Antibody variants against a Vibrio HPt domain-containing protein

The target is an HPt domain-containing protein from Vibrio: MINFDVLNTYMDNDVDLIVTVFSTYLEDHTSDIERIDELYASRCWSELYLLAHSLKGILESFGEDTAVIAFQRIEEKTRNDTAPDSSDIAIVTKELAAINQQIFAYLKNMQ

The starting antibody Fv, with its heavy and light chains each numbered sequentially, is: VH: QVQLVQSGAEVKKPGASVKVSCKASGYTFTKSLINWVRQAPGQGLEWMGDIDPKDGTAQYDKKFQGRVTMTRDTSISTAYMELSRLRSDDTAVYYCARSHPFFPSHLPISVWGQGTTVTVSS VL: DIQMTQSPSFLSASVGDRVTITCRASQGRKSGLAWYQQKPEKAPKRLIYAGRILTSGVPSRFSGSGSGTEFTLTISSLQPEDFATYYCQQVFGTTTTFGQGTKLEIK

Backbone model:
Amino acid sequence: MINFDVLNTYMDNDVDLIVTVFSTYLEDHTSDIERIDELYASRCWSELYLLAHSLKGILESFGEDTAVIAFQRIEEKTRNDTAPDSSDIAIVTKELAAINQQIFAYLKNMQ
Amino acid sequence: QVQLVQSGAEVKKPGASVKVSCKASGYTFTKSLINWVRQAPGQGLEWMGDIDPKDGTAQYDKKFQGRVTMTRDTSISTAYMELSRLRSDDTAVYYCARSHPFFPSHLPISVWGQGTTVTVSS
Amino acid sequence: DIQMTQSPSFLSASVGDRVTITCRASQGRKSGLAWYQQKPEKAPKRLIYAGRILTSGVPSRFSGSGSGTEFTLTISSLQPEDFATYYCQQVFGTTTTFGQGTKLEIK
């Protein structure tokens, strides 16, 4: 889940910047849940590493700490050319869906 | 409030150099890019390059590569653009402008400085 | 590199008219698209960002739309203070490009 106190601190309380970052996130990352599932099923560890690394960085700036920890474990496994635990895949896909809903709700309330 | 305040107008001879300053306030200087954009009289906006103040990494448009240097001083939240070997067609208003980095694509310019007029004449 | 075509280059219209300015980019993203208004001897001012979101304080007669490679700026009821040159910007990756501008004159 997004931590809005941490997010606001990272973004210097700049509402226009937050709206821009969230709009950009939805444009670029809404389909990442499906891509994670595809990469995991096809055992594409190098690509899954890059995606996990990128999403971990973004979610850290959102103050998120549940999916971040699971992505760190996914990174460690895929960096070593090893399958991640399926429980960590389930954690990140569940948390990303919740994060998408938080972002949708935030943007709707700004209208 | 976010502000970018630039140094004053300059008059230069061909072959000289000019260095324009841009002082930022109202945000964390190292979290945003500083773009430099110029506009010749009666012409459109021309992107020259940007600098990441966090590490000083700069990128330049090919047109200006070899003549432009972008730097910053984080202790005073100030960015600089230096253009060398000036020609009369370098006469323009030079803007600094803030944008926010993001992955995989940077975000567009949010705030502009007031502009600095540089006149290059014999 | 992004190729950017803004149309029209020049537009003359009356107060109260609906006007539309179009930006086409060879590569484009809604999140990387912004619109700027520039009055003579002034710095550009951002009107629209992320393709359609109004900057705080911009009148609601301004709107943005589009996606992919084509975006529009619309002024629903032109006012005398809207005399200006309008620019789009597209950012794709780390590359940025401006449209050539649309000069809007009020009859």
């Amino acid at each position: 889940m997004i931590n809005f106190d941490v997010l606001n601190t990272y973004m210097d309380n700049d509402v226009d910047l937050i709206v821009t970052v969230f709009s950009t996130y939805l444009e670029d990352h809404t389909s990442d849940i499906e891509r994670i599932d595809e990469l995991y099923a096809s055992r594409c560890w190098s690509e899954l590493y890059l995606l996990a690394h990128s999403l971990k960085g973004i979610l850290e700036s959102f103050g998120e700490d549940t999916a971040v920890i699971a992505f760190q474990r996914i990174e460690e496994k895929t960096r070593n050319d090893t399958a991640p635990d399926s429980s960590d895949i389930a954690i990140v896909t569940k948390e990303l869906a919740a994060i998408n809903q938080q972002i949708f709700a935030y943007l709707k309330n700004m209208q | 409030q976010v502000q970018l305040v630039q140094s004053g107008a300059e008059v230069k001879k061909p072959g000289a150099s000019v260095k324009v300053s841009c002082k930022a306030s109202g945000y964390t200087f190292t979290k945003s890019l500083i773009n430099w954009v110029r506009q010749a009289p009666g012409q459109g906006l021309e992107w020259m390059g940007d600098i990441d103040p966090k590490d000083g990494t700069a990128q330049y448009d090919k047109k200006f590569q070899g003549r432009v240097t972008m730097t910053r001083d984080t202790s005073i939240s100030t960015a600089y653009m230096e253009l060398s070997r000036l020609r009369s067609d370098d006469t323009a208003v030079y803007y600094c402008a803030r944008s926010h980095p993001f992955f995989p694509s940077h975000l567009p310019i949010s705030v502009w400085g007031q502009g600095t007029t540089v006149t290059v004449s014999s | 590199d992004i190729q950017m075509t803004q149309s029209p280059s020049f537009l003359s219209a009356s107060v109260g008219d609906r006007v539309t300015i179009t930006c086409r980019a060879s590569q484009g993203r809604k999140s990387g698209l912004a619109w700027y208004q520039q009055k003579p001897e002034k710095a550009p001012k951002r009107l629209i960002y992320a393709g359609r979101i109004l900057t705080s304080g911009v009148p609601s007669r301004f709107s943005g739309s589009g996606s992919g490679t084509e975006f529009t700026l619309t002024i629903s009821s032109l006012q005398p203070e809207d005399f200006a040159t309008y620019y789009c910007q597209q950012v794709f990756g780390t590359t940025t490009t401006f449209g050539q501008g649309t000069k809007l004159e009020i009859k």

All structures and outcomes here are computed predictions, and none has been measured in an experiment.

Trial 1 makes two mutations in the starting design, our first incumbent: heavy R98K and F102S, both in CDR-H3. The arginine forms a salt bridge with target D14, and the phenylalanine rests against target V21 and T24. Computed binding goes down. The variant cannot be placed reliably on the target. Lysine's shorter reach, the loss of the aromatic ring, or both may be responsible.

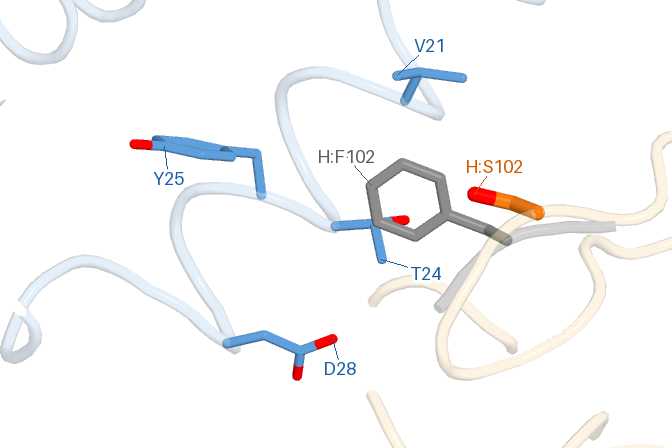
Heavy F102S near target V21, T24, Y25 and D28, with the old side chain gray, the new one orange and target residues blue. Dashes in these pictures mark polar contacts in a single prediction; the text counts only contacts that most of the models share.

Trial 2 tries heavy F103D, replacing a CDR-H3 ring that lies against target S54. The variant scores level with the incumbent, which stays. Aspartate hydrogen-bonds to target S54 and makes a backbone hydrogen bond with target H29, so polar contacts appear to compensate for the lost packing.

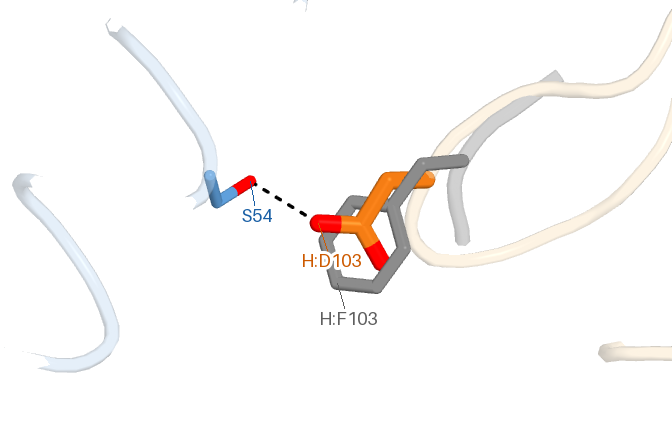
Heavy F103D beside target S54.

Trial 3 combines light S31D and Y49W. The CDR-L1 serine touches target T24 and hydrogen-bonds to E27, while the framework tyrosine hydrogen-bonds to target D16 and lies against D16, V19 and T20. The modelled interface deteriorates, and no dependable binding geometry emerges. Aspartate may repel target E27, and tryptophan adds bulk while lacking tyrosine's hydroxyl.

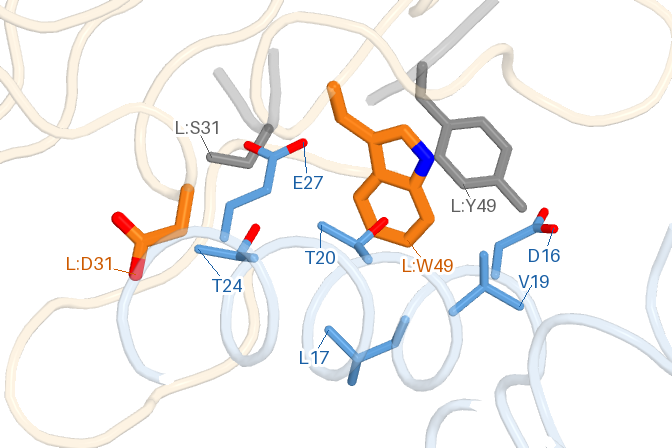
Light Y49W and S31D with target D16, L17, V19, T20, T24 and E27.

Trial 4 alters CDR-H1 with heavy Y27K and K31N. The tyrosine only grazes target D12, whereas the lysine forms a salt bridge with it and hydrogen-bonds to the backbone of target Y10. Computed binding holds steady, and neither mutation is kept. Asparagine rests against target Y10, and the new lysine stays peripheral. Hydrogen bonds gained elsewhere, including one from light S56 to target D16, may offset the lost salt bridge.

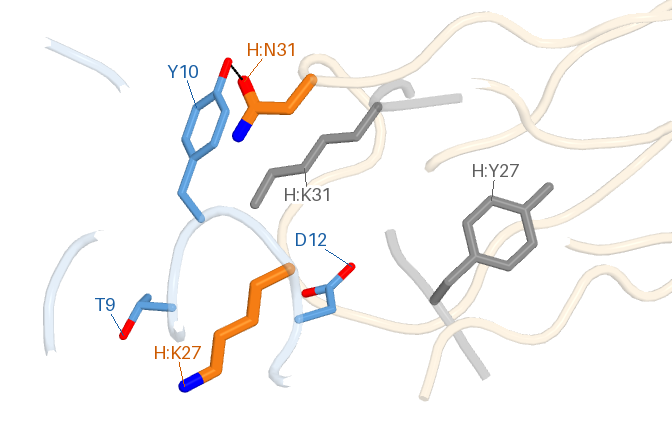
Heavy K31N and Y27K with target T9, Y10 and D12.

Trial 5 introduces light I53F in CDR-L2, where isoleucine contacts target V19. The variant scores above the incumbent and replaces it. Phenylalanine meets the same valine, and its broad ring plausibly covers this hydrophobic spot better. Elsewhere, light R29 gains a salt bridge with target E27, and light Y49 loses contact with target T20.

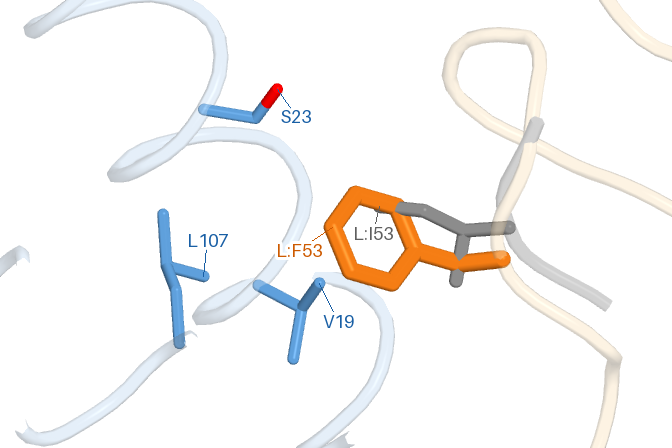
Light I53F with target V19, S23 and L107.

In trial 6, light F53V exchanges that ring on target V19 for a small branched side chain. The mutation is expected to hurt. Valine still touches target V19, and some contacts even appear elsewhere, so the contacts alone do not explain the decline. Valine may simply bury less surface.

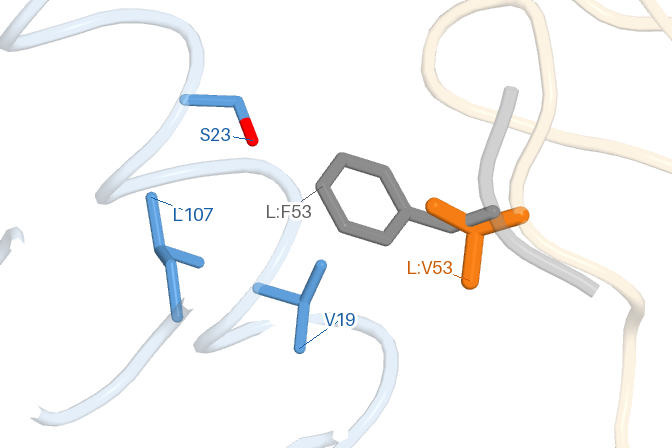
Light F53V with target V19, S23 and L107.

Trial 7 pairs heavy R98H with light F53Q, changing the salt-bridge partner of target D14 and the ring against target V19. This variant scores below the incumbent, and its placement is uncertain. Histidine is short and mostly uncharged, while glutamine brings a polar group to a hydrophobic site, so either could contribute.

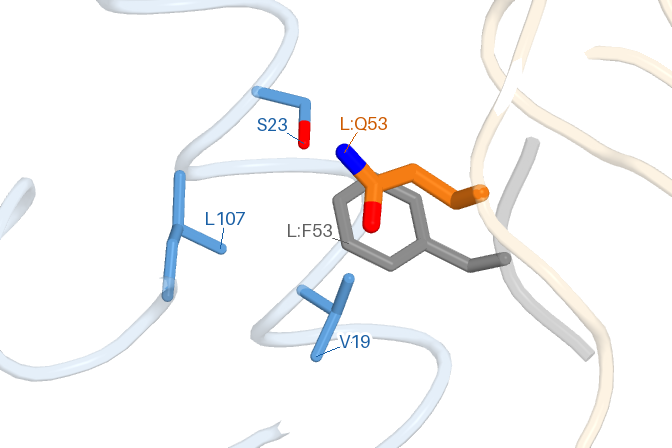
Light F53Q with target V19, S23 and L107.

Trial 8 makes light F53T alone, again at the contact with target V19. Computed binding falls. There is no trustworthy arrangement to inspect, but a small, polar threonine is probably a poor substitute for a large nonpolar face.

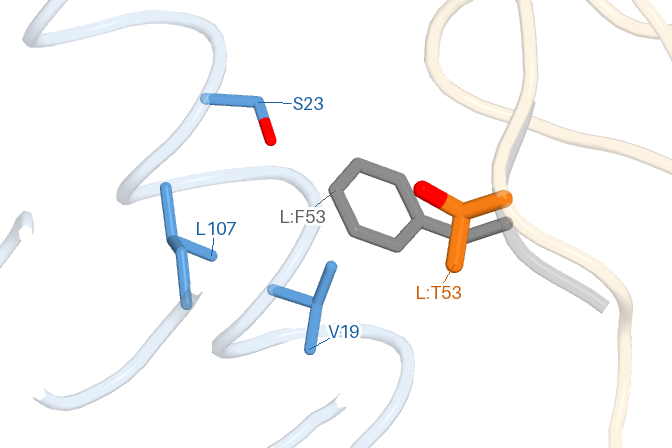
Light F53T with target V19, S23 and L107.

Trial 9 tests heavy F103L with light R52T in CDR-L2. In the incumbent, these residues only brush target S54 and Q111, respectively. The modelled interface is about as good as before, and the incumbent stays. Leucine finds no lasting contact and threonine remains marginal, which suggests that little is gained or given up.

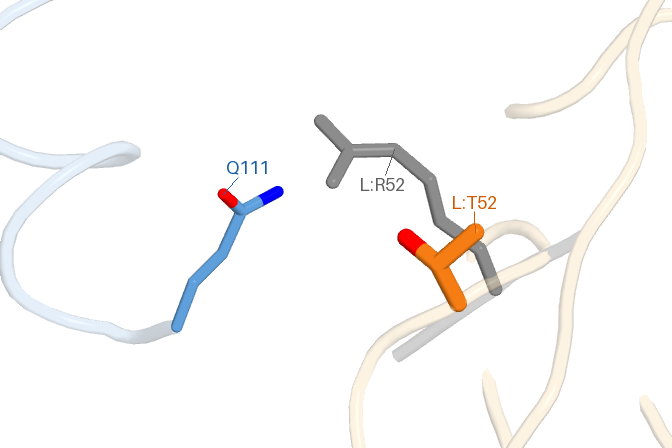
Light R52T beside target Q111.

Trial 10 combines heavy P104G in CDR-H3 with light R52S. The proline makes glancing contact with target D28, as the arginine does with target Q111. Computed binding goes up sharply, and both mutations are carried forward. Serine hydrogen-bonds to target Q111. Glycine has no stable contact, but neighbouring heavy F103 now lies against target G57, I58 and S61. Removing proline may let the loop settle more closely, although neither mutation is tested alone.

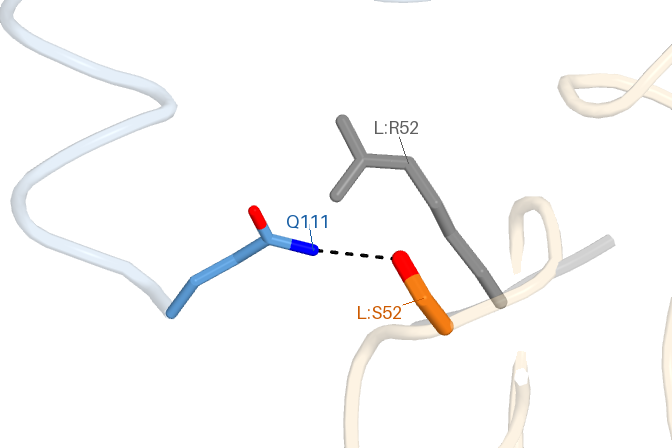
Light R52S beside target Q111.

Trial 11 makes heavy R98A and light F53V. The arginine pairs with target D14, and the ring now reaches target V19, L107, M110 and Q111. The variant scores far below the incumbent. Alanine makes no lasting contact, valine retains only target V19, and light S52 loses its hydrogen bond to target Q111. The lost charge pair and the shrunken hydrophobic contact are both likely costs.

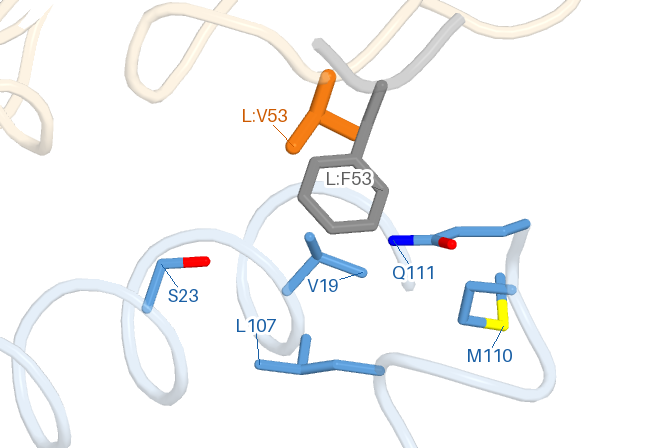
Light F53V with target V19, S23, L107, M110 and Q111.

Trial 12 joins heavy F102W to light T55K in CDR-L2. The phenylalanine sits against target V21, T24 and F62, and the threonine skims target D16. Computed binding is essentially unchanged, so neither is retained. Tryptophan adds target M11 and I58 to its contacts, and lysine forms a salt bridge with target D16. These additions bring no clear benefit, perhaps because fitting a larger ring and taking water away from charges carry costs.

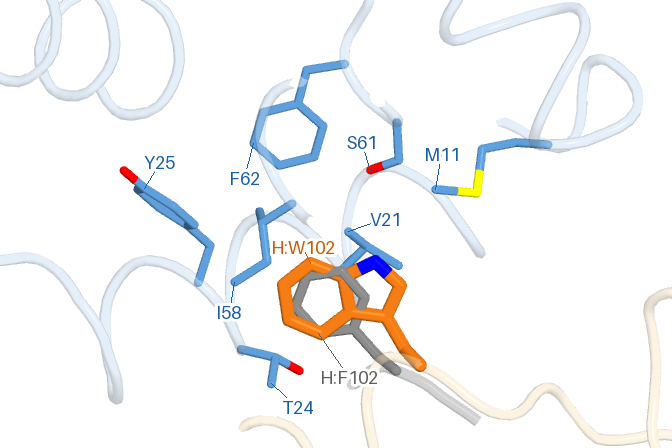
Heavy F102W with target M11, V21, T24, Y25, I58, S61 and F62.

Trial 13 combines heavy S32A in CDR-H1 with heavy F103D. The serine has no stable target contact, while the ring lies against target G57, I58 and S61. The modelled interface improves, and this variant becomes the incumbent. Aspartate hydrogen-bonds to target H29 and touches I58, despite the nearby negative charge of target D28. Heavy F102 gains contact with target Y25, and the alanine stays out of steady contact. Since heavy F103D was neutral in trial 2, the gain may depend on the altered loop, the alanine, or both.

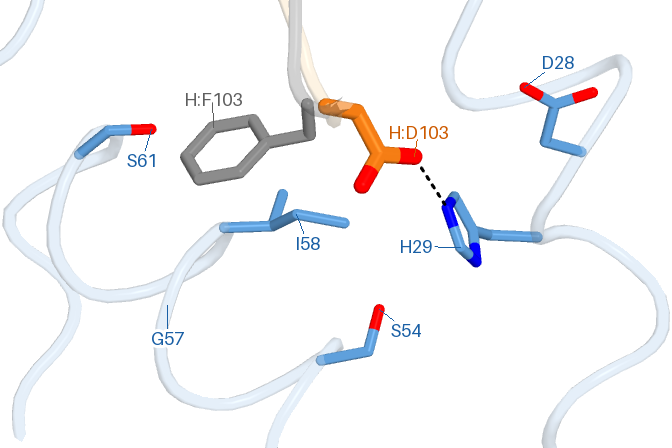
Heavy F103D with target D28, H29, S54, G57, I58 and S61.

Trial 14 introduces heavy H100I in CDR-H3, where histidine leans on target L17. The mutation is expected to hurt severely. Isoleucine still touches that leucine, while heavy T28 loses a hydrogen bond to target D12 and light F53 gains contact with target L107. These shifts hardly explain so large a drop. Histidine's flat, polar ring may support the loop in a way that branched isoleucine cannot.

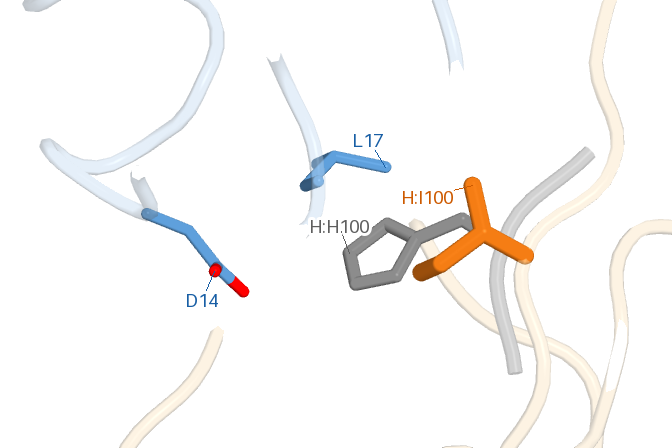
Heavy H100I with target D14 and L17.

Trial 15 moves the aromatic ring along CDR-H3 with heavy F102V and D103F. The existing phenylalanine contacts target V21, T24, Y25, I58 and F62, and the aspartate hydrogen-bonds to target H29. Computed binding goes down. Valine keeps only target V21 and T24, while the new ring covers those two, Y25 and I58. Neither reaches target F62 or bonds to H29, which may be why the exchange falls short.

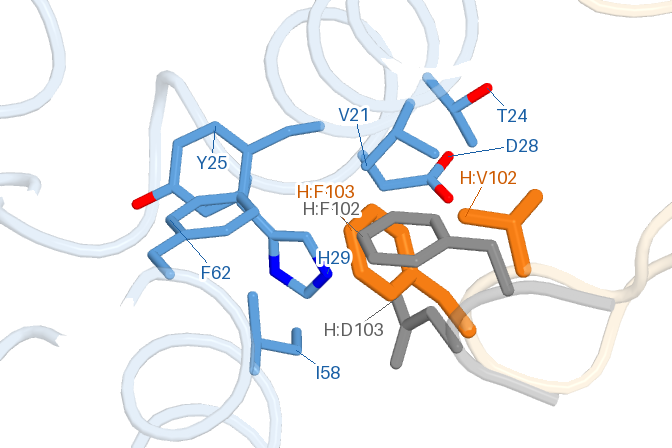
Heavy D103F and F102V with target V21, T24, Y25, D28, H29, I58 and F62.

The best design overall comes from trial 13 and carries heavy S32A, F103D and P104G with light R52S and I53F. It scores far above the start, and its interface is predicted with confidence.

Its sequence is: VH: QVQLVQSGAEVKKPGASVKVSCKASGYTFTKALINWVRQAPGQGLEWMGDIDPKDGTAQYDKKFQGRVTMTRDTSISTAYMELSRLRSDDTAVYYCARSHPFDGSHLPISVWGQGTTVTVSS VL: DIQMTQSPSFLSASVGDRVTITCRASQGRKSGLAWYQQKPEKAPKRLIYAGSFLTSGVPSRFSGSGSGTEFTLTISSLQPEDFATYYCQQVFGTTTTFGQGTKLEIK

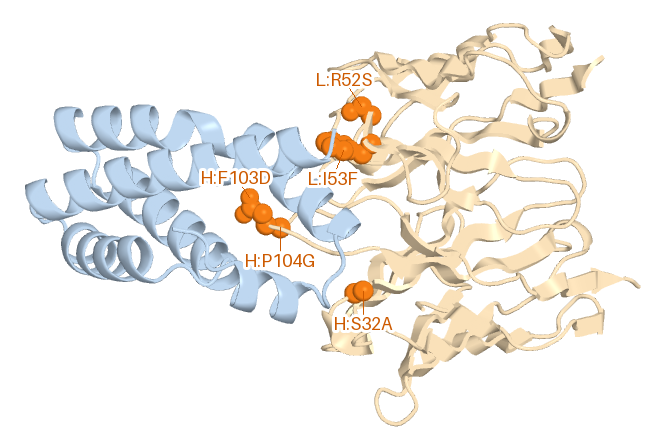
The final complex, with the target pale blue, the binder pale orange and side chains that differ from the start as orange spheres.

Against this target, the predictions favor aromatic rings at two hydrophobic sites. Phenylalanine at light 53 covers target V19 and M110, outscoring isoleucine, valine and threonine. Phenylalanine at heavy 102 spans target V21, T24, Y25, I58 and F62, and tryptophan appears tolerated there. They also favor histidine at heavy 100, against target L17.

The target's acidic residues are matched by positive or hydrogen-bonding side chains in the favored design: heavy T28 and K31 for target D12, heavy R98 for target D14, light R46 and Y49 for target D16, and light R29 and S31 around target E27 and D28. Heavy G104 with light S52, and heavy A32 with D103, are favored as pairs whose individual shares remain unknown.

The predictions argue against shrinking light 53 or putting isoleucine at heavy 100. Less directly, paired mutations warn against replacing heavy R98, shrinking heavy 102, or combining an acid at light 31 with tryptophan at light 49.